# Nanobody designs against a Chitinophaga HPt domain-containing protein

The target was an HPt domain-containing protein from Chitinophaga.

Target sequence: MNQDPVFEFSEYFDNTFLLELYQNDIDYALDIFEITLSHYPTVLAELQVSVLENNWEEAILFAHRLKSGIRGLGFTQQANKLGHLHKLITIENAKDTPVINKLCHEIQFSLLSAIPIVRNEMNRMRLYLGMH

Starting nanobody, numbered sequentially along the chain rather than by an antibody scheme: QVQLVESGGGLVQPGGSLRLSCAASGSTVSILAAGWYRQAPGEQRESVASMNAKGKTKYADSVKGRFTISRDNAKNTVALQMNSLKPEDTAVYYCHAFVSADKFISFYWGQGTQVTVSS

Backbone model:
């Protein structure tokens, strides 16, 4: 039996991926969650503006960086949608702008709705760290 | 494109020392947080040492007092100083780092460097 209880990330997160990534180093996970939350809403807004203005060079940049950042939160489905958005702009040369705009809106709604979920998870991690 | 490259592995006798280095390559990137993991043949990968963005470190019980993780901001590297090495420290050592580029945080894994502790 393990001597220390294992922290379990809540159902909104890819718990298997996060456990493999952080291996119950919850101080480390909390630090990454804090830094990521402090930046990703701003980057998401920049992505949205870039897509609305058809600024595809910036949209590619922000989509790629946002995808990489939110994987550390265990938002695997949203990261995959950002990968799809990136391909629609690059490989498909942004030819279907309505599809790009719809997908961007779905990503924005999902990640903005996740902000309180991330904050709650950080509080759960803080509680865990205070008991151990 | 950012890459993490480990170096400093090799063959060393019991009681010896090695210093592993993990360098982040790329344009304007900086290492914010990092960790070292190791995997021996037939074993699962295990955390060895980590350093968060505030500089707080954590070590596996098996390496406390022998290993030290550090960050060199000037060289954009993270290092693992390994002293008093034992045969059971033999493994492939991997770094993993969260890096900042233009206020984005991204994480990467290195490809690993072999450490062998043997007479």
């Amino acid at each position: 039996m393990n001597q220390d209880p294992v922290f379990e990330f809540s159902e909104y997160f890819d718990n298997t991926f996060l456990l493999e990534l952080y291996q119950n180093d919850i101080d480390y996970a909390l630090d990454i969650f804090e830094i990521t939350l402090s930046h990703y809403p701003t980057v998401l807004a920049e992505l949205q503006v870039s897509v609305l203005e058809n600024n595809w060079e910036e949209a590619i940049l922000f989509a790629h960086r946002l995808k990489s950042g939110i994987r550390g939160l265990g938002f695997t489905q949203q990261a995959n949608k950002l990968g799809h958005l990136h391909k629609l702009i690059t490989i498909e040369n942004a030819k279907d702008t309505p599809v790009i705009n719809k997908l961007c809106h779905e990503i924005q709604f999902s990640l903005l709705s996740a902000i309180p979920i991330v904050r709650n998870e950080m509080n759960r991690m803080r509680l865990y760290l205070g008991m151990h | 494109q950012v890459q993490l490259v480990e170096s400093g592995g090799g063959l060393v006798q019991p009681g010896g020392s090695l210093r592993l280095s993990c360098a982040a390559s790329g344009s304007t990137v900086s290492i914010l947080a990092a960790g070292w993991y190791r995997q021996a043949p037939g074993e699962q990968r295990e955390s060895v040492a980590s350093m968060n963005a505030k500089g707080k470190t954590k070590y596996a019980d098996s390496v406390k007092g022998r290993f030290t993780i550090s960050r060199d901001n000037a060289k954009n590297t993270v290092a693992l100083q390994m002293n008093s090495l034992k045969p059971e420290d033999t493994a492939v050592y991997y770094c993993h780092a969260f890096v900042s580029a233009d206020k984005f945080i991204s994480f990467y894994w290195g490809q690993g460097t072999q450490v062998t502790v043997s007479s």

All structures and binding effects described here were computed, not measured.

Design 1. K54L, in CDR2, was predicted to be damaging relative to the starting nanobody. It exchanged a positive charge for a hydrophobic branch, but neither version had a dependable pose on the target, so no contact could explain the result. The starting sequence remained the running best.

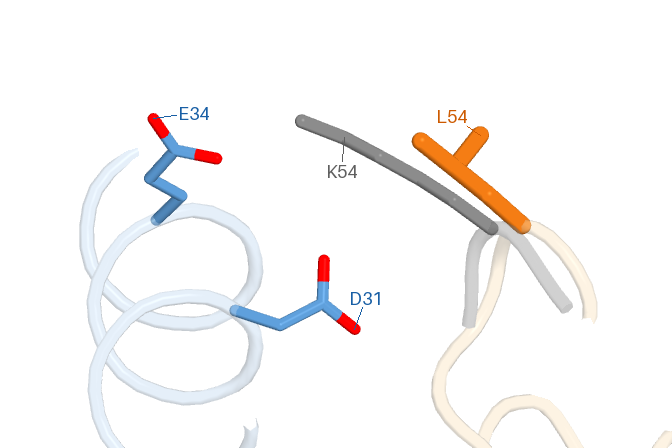
K54L with target Asp31 and Glu34, showing the old side chain in gray, the new one in orange and the target's residues in blue. Only one of the repeated predictions is pictured each time, with dashes for its possible hydrogen bonds; the text follows the consensus of the predictions, so the two can differ.

Design 2. With H96R, in CDR3, predicted affinity was lower. Arginine is longer than histidine and more consistently charged, but the binding position was uncertain with either, leaving the cause unknown. His96 was kept.

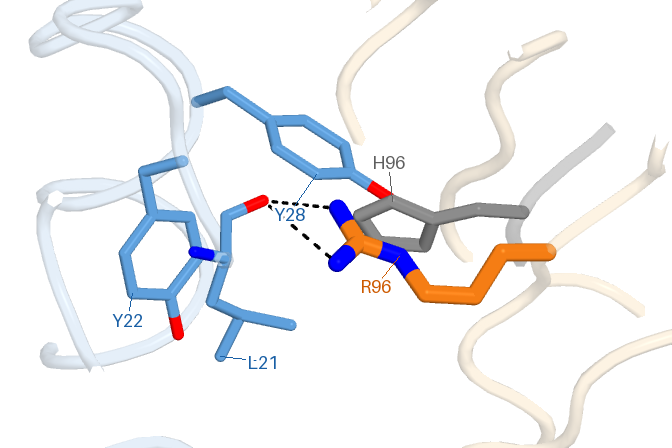
H96R with target Leu21, Tyr22 and Tyr28.

Design 3. G35Y+N52E came out behind in the prediction. The pair added an aromatic ring to CDR1 and a negative charge to CDR2 without producing a reliable pose. Neither replacement could be blamed individually, and both were dropped.

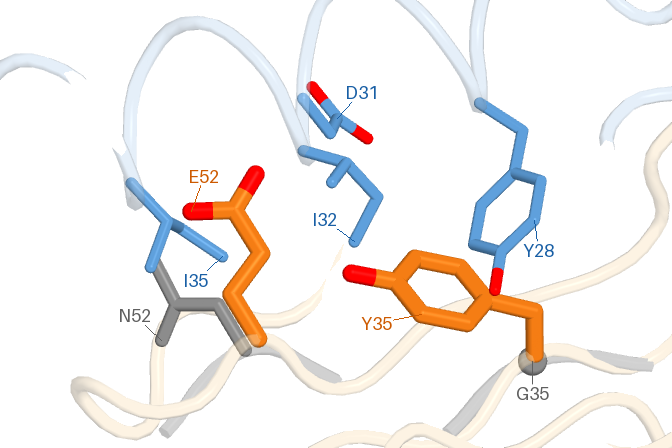
G35Y+N52E with target Tyr28, Asp31, Ile32 and Ile35, the old binder laid onto the new pose.

Design 4. F107Y, in CDR3, was predicted to be tolerated, with about the same result as the running best. It preserved the ring and added a hydroxyl. The nanobody still lacked a settled position, so this said little about the residue's surroundings, and Phe107 stayed.

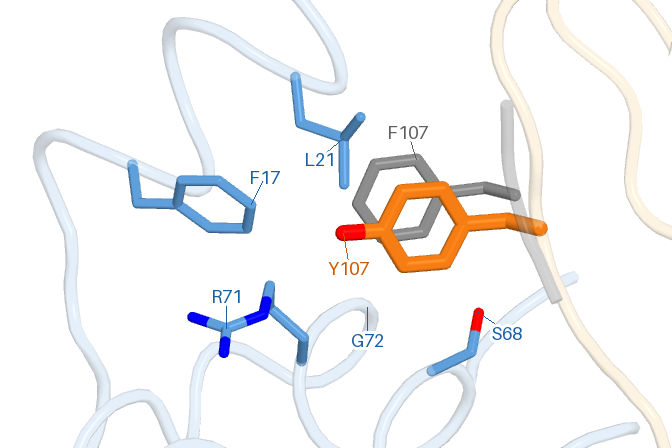
F107Y with target Phe17, Leu21, Ser68, Arg71 and Gly72.

Design 5. N52T+F104E was predicted to be highly advantageous and became the running best. A well-defined pose appeared where there had been none. In CDR2, Thr52 lay against target Asp27 and Asp31. In CDR3, Glu104 formed a hydrogen bond with target His64 and rested on target Arg65 and Ser68. A carboxylate plausibly suited this polar, basic stretch of helix better than a phenyl ring, while the small, uncharged threonine could sit beside two acids without repulsion. Because the replacements came together, their contributions could not be separated.

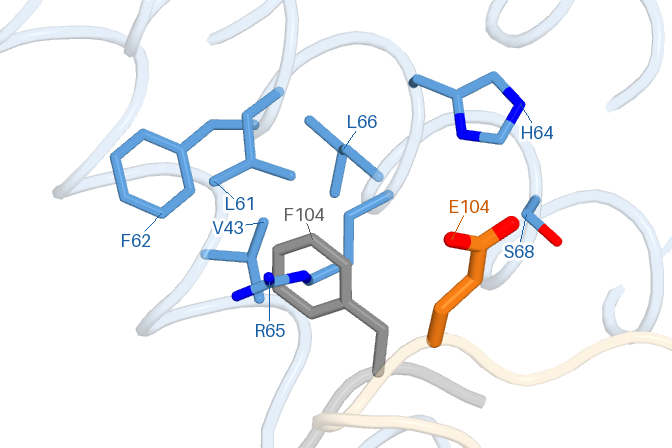
F104E with target Val43, Leu61, Phe62, His64, Arg65, Leu66 and Ser68.

Design 6. For D102P+F107V, both in CDR3, the predicted effect was negative. Asp102 had held target Arg65 through a salt bridge and a backbone hydrogen bond, whereas proline only grazed it. Phe107 had covered target Phe17, Leu21 and Arg71, and valine instead made a backbone hydrogen bond to target Ser68. Contacts shifted elsewhere too: binder Tyr37 gained a hydrogen bond to the backbone of target Leu21, but binder Lys54 lost its salt bridge with target Glu34. Either replacement could have caused the decline, and neither was kept.

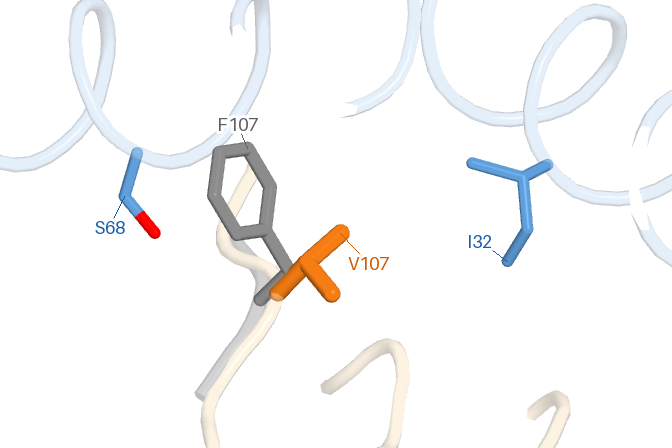
F107V with target Ile32 and Ser68, the old binder laid onto the new pose.

Design 7. D102R was predicted to be harmful. The salt bridge and backbone hydrogen bond to target Arg65 disappeared, and the new arginine made only marginal contact with it. Bringing a second positive charge near this residue was probably unfavorable, and the running best was unchanged.

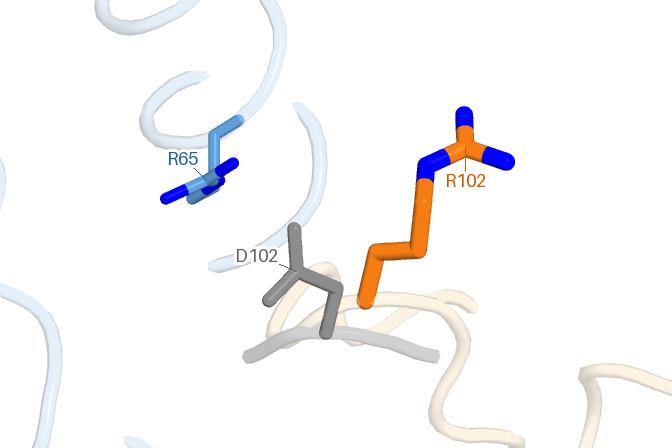
D102R with target Arg65.

Design 8. D102N left predicted affinity essentially level. Asparagine also gave up both interactions with target Arg65 and scarcely reached it. The salt bridge therefore seemed dispensable, which suggested that arginine's drawback at this position had been its positive charge or its bulk. With no gain from the replacement, Asp102 was retained.

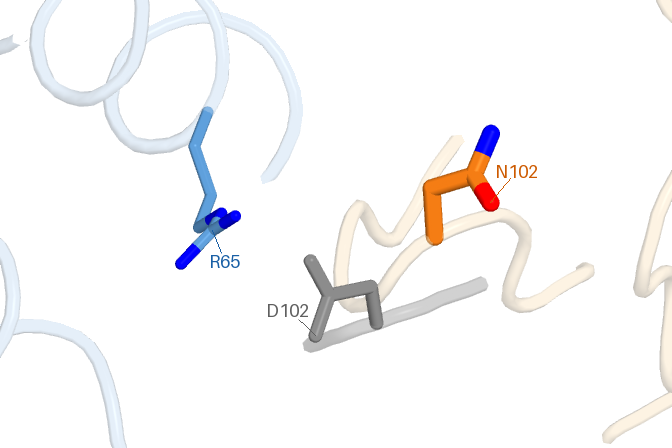
D102N with target Arg65.

Design 9. F107I came out far behind in the prediction. Of the three target residues that Phe107 had covered, isoleucine kept Arg71 and lost the hydrophobic Phe17 and Leu21. Binder Thr52 also left target Asp27, although binder Tyr37 gained a hydrogen bond to the backbone of target Leu21. Hydrophobic character alone appeared insufficient, and the site probably needed the reach and flat face of a ring. The replacement was discarded.

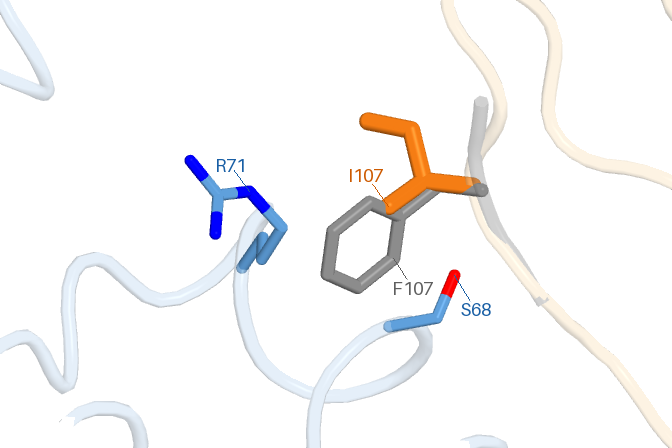
F107I with target Ser68 and Arg71, the old binder laid onto the new pose.

Design 10. Predicted affinity was lower with F98W, in CDR3. Phe98 had nestled among target Leu21, Tyr22, Tyr28 and Ile32. Tryptophan kept the last two and reached target Gly72, but left the first two, and binder Phe107 lost contact with target Arg71. The larger ring system may have fitted poorly and disturbed nearby packing, so Phe98 stayed.

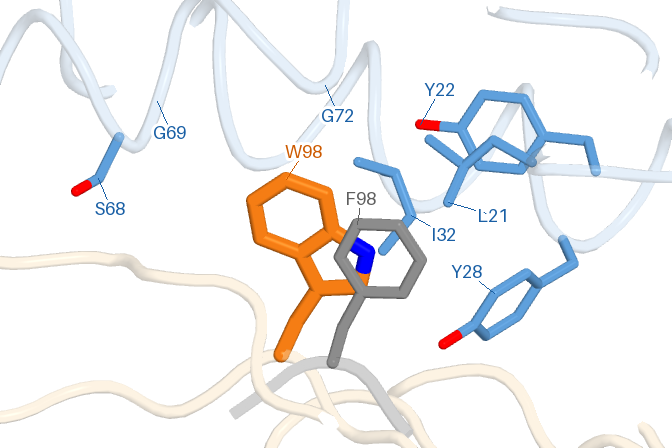
F98W with target Leu21, Tyr22, Tyr28, Ile32, Ser68, Gly69 and Gly72.

Design 11. The predicted effect of F98L was negative. Leucine touched only target Ile32 and Ile35, giving up target Leu21, Tyr22 and Tyr28. Binder Ala33 lost both its packing and its backbone hydrogen bond with target Tyr28, and new contacts from binder Ser47, Ser50 and Lys58 evidently did not compensate. With a larger and a smaller side chain both behind, phenylalanine seemed the closest fit for this hydrophobic patch and was kept.

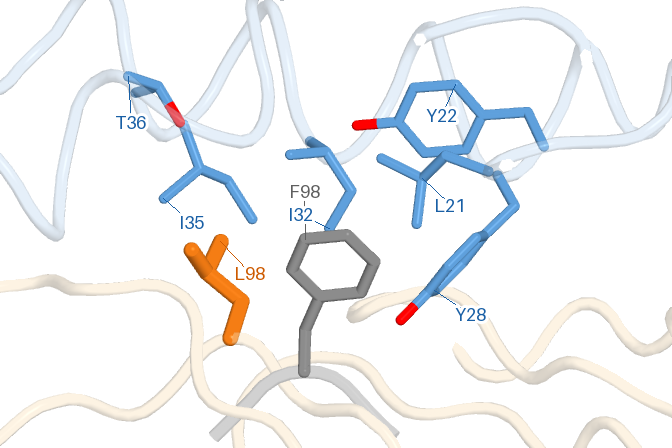
F98L with target Leu21, Tyr22, Tyr28, Ile32, Ile35 and Thr36.

Design 12. G35M, in CDR1, was predicted to be very helpful and was adopted as the running best. Gly35, having no side chain, had only brushed target Tyr28. Methionine packed against that ring and against Gln23 and Asp25 in the adjoining target loop, so its flexible chain probably filled an empty space. Binder Leu32 lost touch with target Ile35, but binder Phe98, Lys103 and Trp109 gained packing on target Gly72, Arg65 and Leu21, respectively.

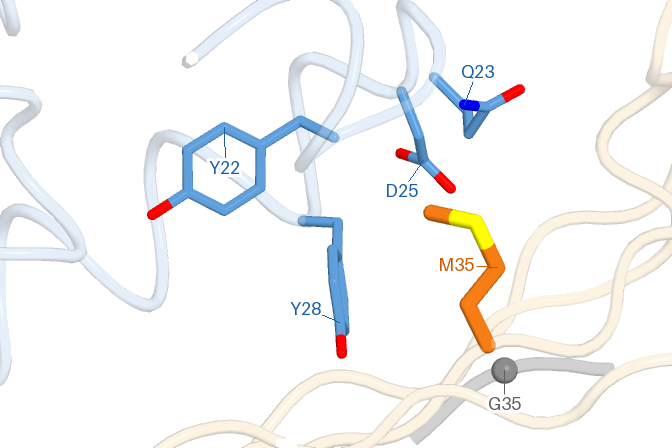
G35M with target Tyr22, Gln23, Asp25 and Tyr28.

Design 13. S50N+F107R was predicted to be severely damaging. Ser50, in CDR2, had hydrogen-bonded to target Asp25, and Phe107 had lain on target Phe17, Leu21 and Arg71. With both replaced, the nanobody could no longer be placed reliably. Putting a charge on a partly hydrophobic surface beside a target arginine was a plausible cause, though the asparagine might also have contributed. Both were rejected.

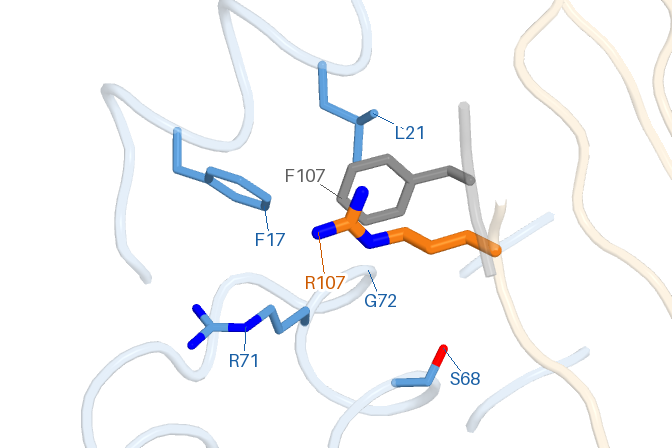
F107R with target Phe17, Leu21, Ser68, Arg71 and Gly72.

Design 14. S50T was predicted to be harmless but brought no clear gain. Threonine preserved the hydrogen bond to target Asp25 and added some packing on the same residue. The site apparently accepted either small hydroxyl side chain, and the running best kept Ser50.

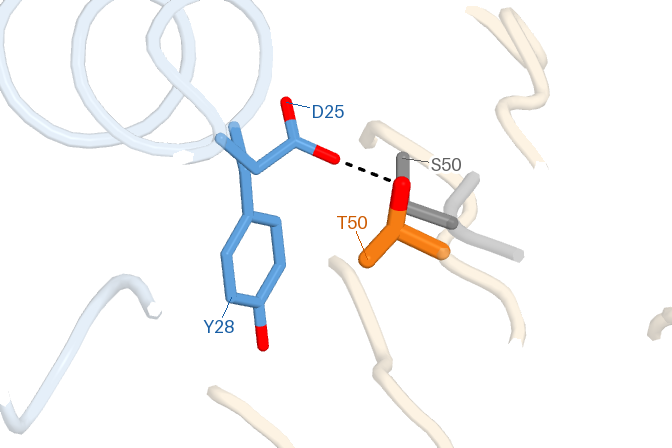
S50T with target Asp25 and Tyr28.

Design 15. With M35G+I105A, predicted affinity was much lower. The first replacement removed the methionine that packed on target Gln23, Asp25 and Tyr28. The second shortened a CDR3 residue that had leaned on target His39 while its backbone hydrogen-bonded to target Ser68. No trustworthy pose remained. Design 12 suggested that losing methionine was costly by itself, but the earlier Gly35 design had held a pose, so alanine may have added to the damage. Neither replacement was carried forward.

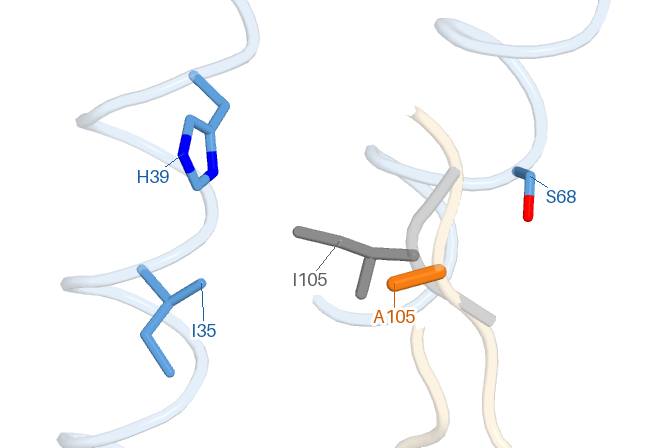
I105A with target Ile35, His39 and Ser68, the variant laid onto the earlier design's pose.

Design 16. I105L came out ahead in the prediction and became the running best. Leucine kept both the packing on target His39 and the backbone hydrogen bond to target Ser68, so its own contacts did not explain the gain. Elsewhere, target Tyr28 gained a backbone hydrogen bond from binder Ala34 and packing from binder Ser50 and Thr52, while losing contact with binder His96. Binder Phe98 left target Leu21 and Tyr22. Moving the side-chain branch away from the backbone may have let the nanobody settle a little differently.

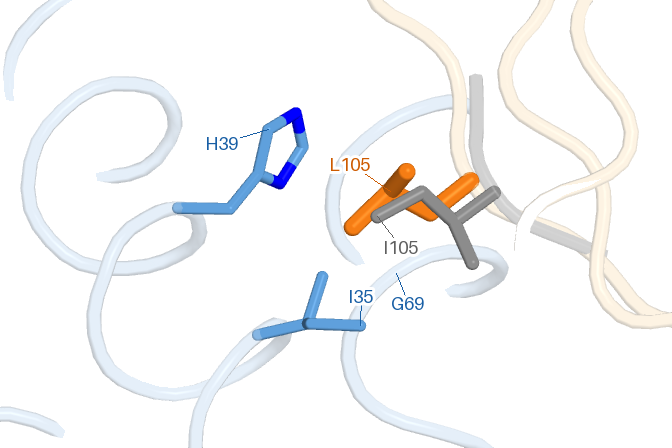
I105L with target Ile35, His39 and Gly69.

Design 17. For A53S, in CDR2, the predicted effect was neutral. Serine retained alanine's backbone hydrogen bond to target Asp31 and added a second hydrogen bond to that residue. The new bond may only have repaid the cost of taking the polar groups out of water. Ala53 was kept.

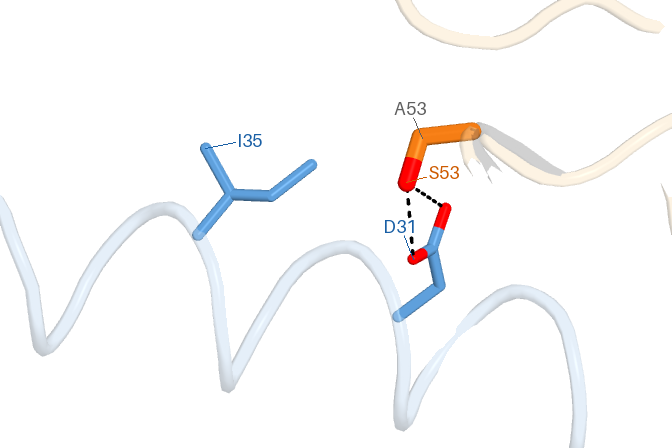
A53S with target Asp31 and Ile35.

Design 18. F107R was predicted to be very harmful. In the running best, Phe107 packed on target Leu21, Ile32 and Gly72. Arginine abandoned all three, made a backbone hydrogen bond to target Ser68 and lay against target Arg71, bringing like charges together. Binder Met35 lost target Tyr22 and Gln23, although framework residues Tyr37, Arg45 and Ser47 gained hydrogen bonds. Lost hydrophobic packing and charge repulsion probably both mattered, and this replacement alone could have accounted for much of the decline in design 13. It was not kept.

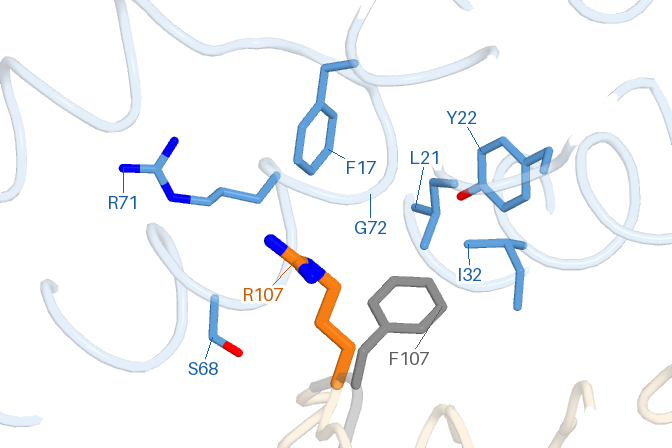
F107R with target Phe17, Leu21, Tyr22, Ile32, Ser68, Arg71 and Gly72.

The best design overall was design 16, which carried G35M+N52T+F104E+I105L. It had a confidently modelled interface and came out far ahead of the starting nanobody in the prediction.

Final sequence: QVQLVESGGGLVQPGGSLRLSCAASGSTVSILAAMWYRQAPGEQRESVASMTAKGKTKYADSVKGRFTISRDNAKNTVALQMNSLKPEDTAVYYCHAFVSADKELSFYWGQGTQVTVSS

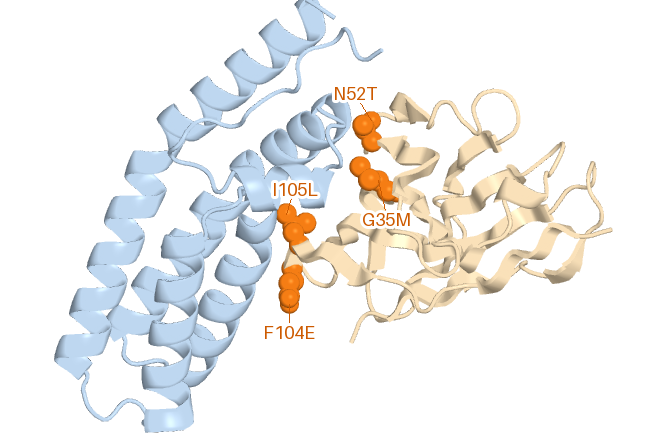
The whole final complex, with the target in pale blue, the binder in pale orange and the side chains that differ from the start as orange spheres.

Against this target, the predictions favored a hydrophobic core with polar contacts on either side. Binder Phe107 covered target Leu21, Ile32 and Gly72, and binder Phe98 covered target Ile32 and Ile35. Binder Met35 supplied a long, flexible side chain against target Tyr22, Gln23, Asp25 and Tyr28, while binder positions 33, 34, 50 and 52 also gathered around that Tyr28. At target His39, leucine was preferred to isoleucine in binder position 105.

On the basic side, the models favored binder Glu104, hydrogen-bonded to target His64 and Ser68, though it was only introduced together with Thr52. Binder position 102, beside target Arg65, accepted aspartate or asparagine. On the acidic side, binder positions 50 and 53 accepted small residues that hydrogen-bonded to target Asp25 and Asp31, and binder Lys54 and Lys56 formed salt bridges with target Glu34 and Asp27, respectively.

The predictions argued against arginine at binder positions 102 and 107, near the target's own arginines, against aliphatic replacements for either phenylalanine, against tryptophan at binder position 98 and against leaving binder position 35 without a side chain.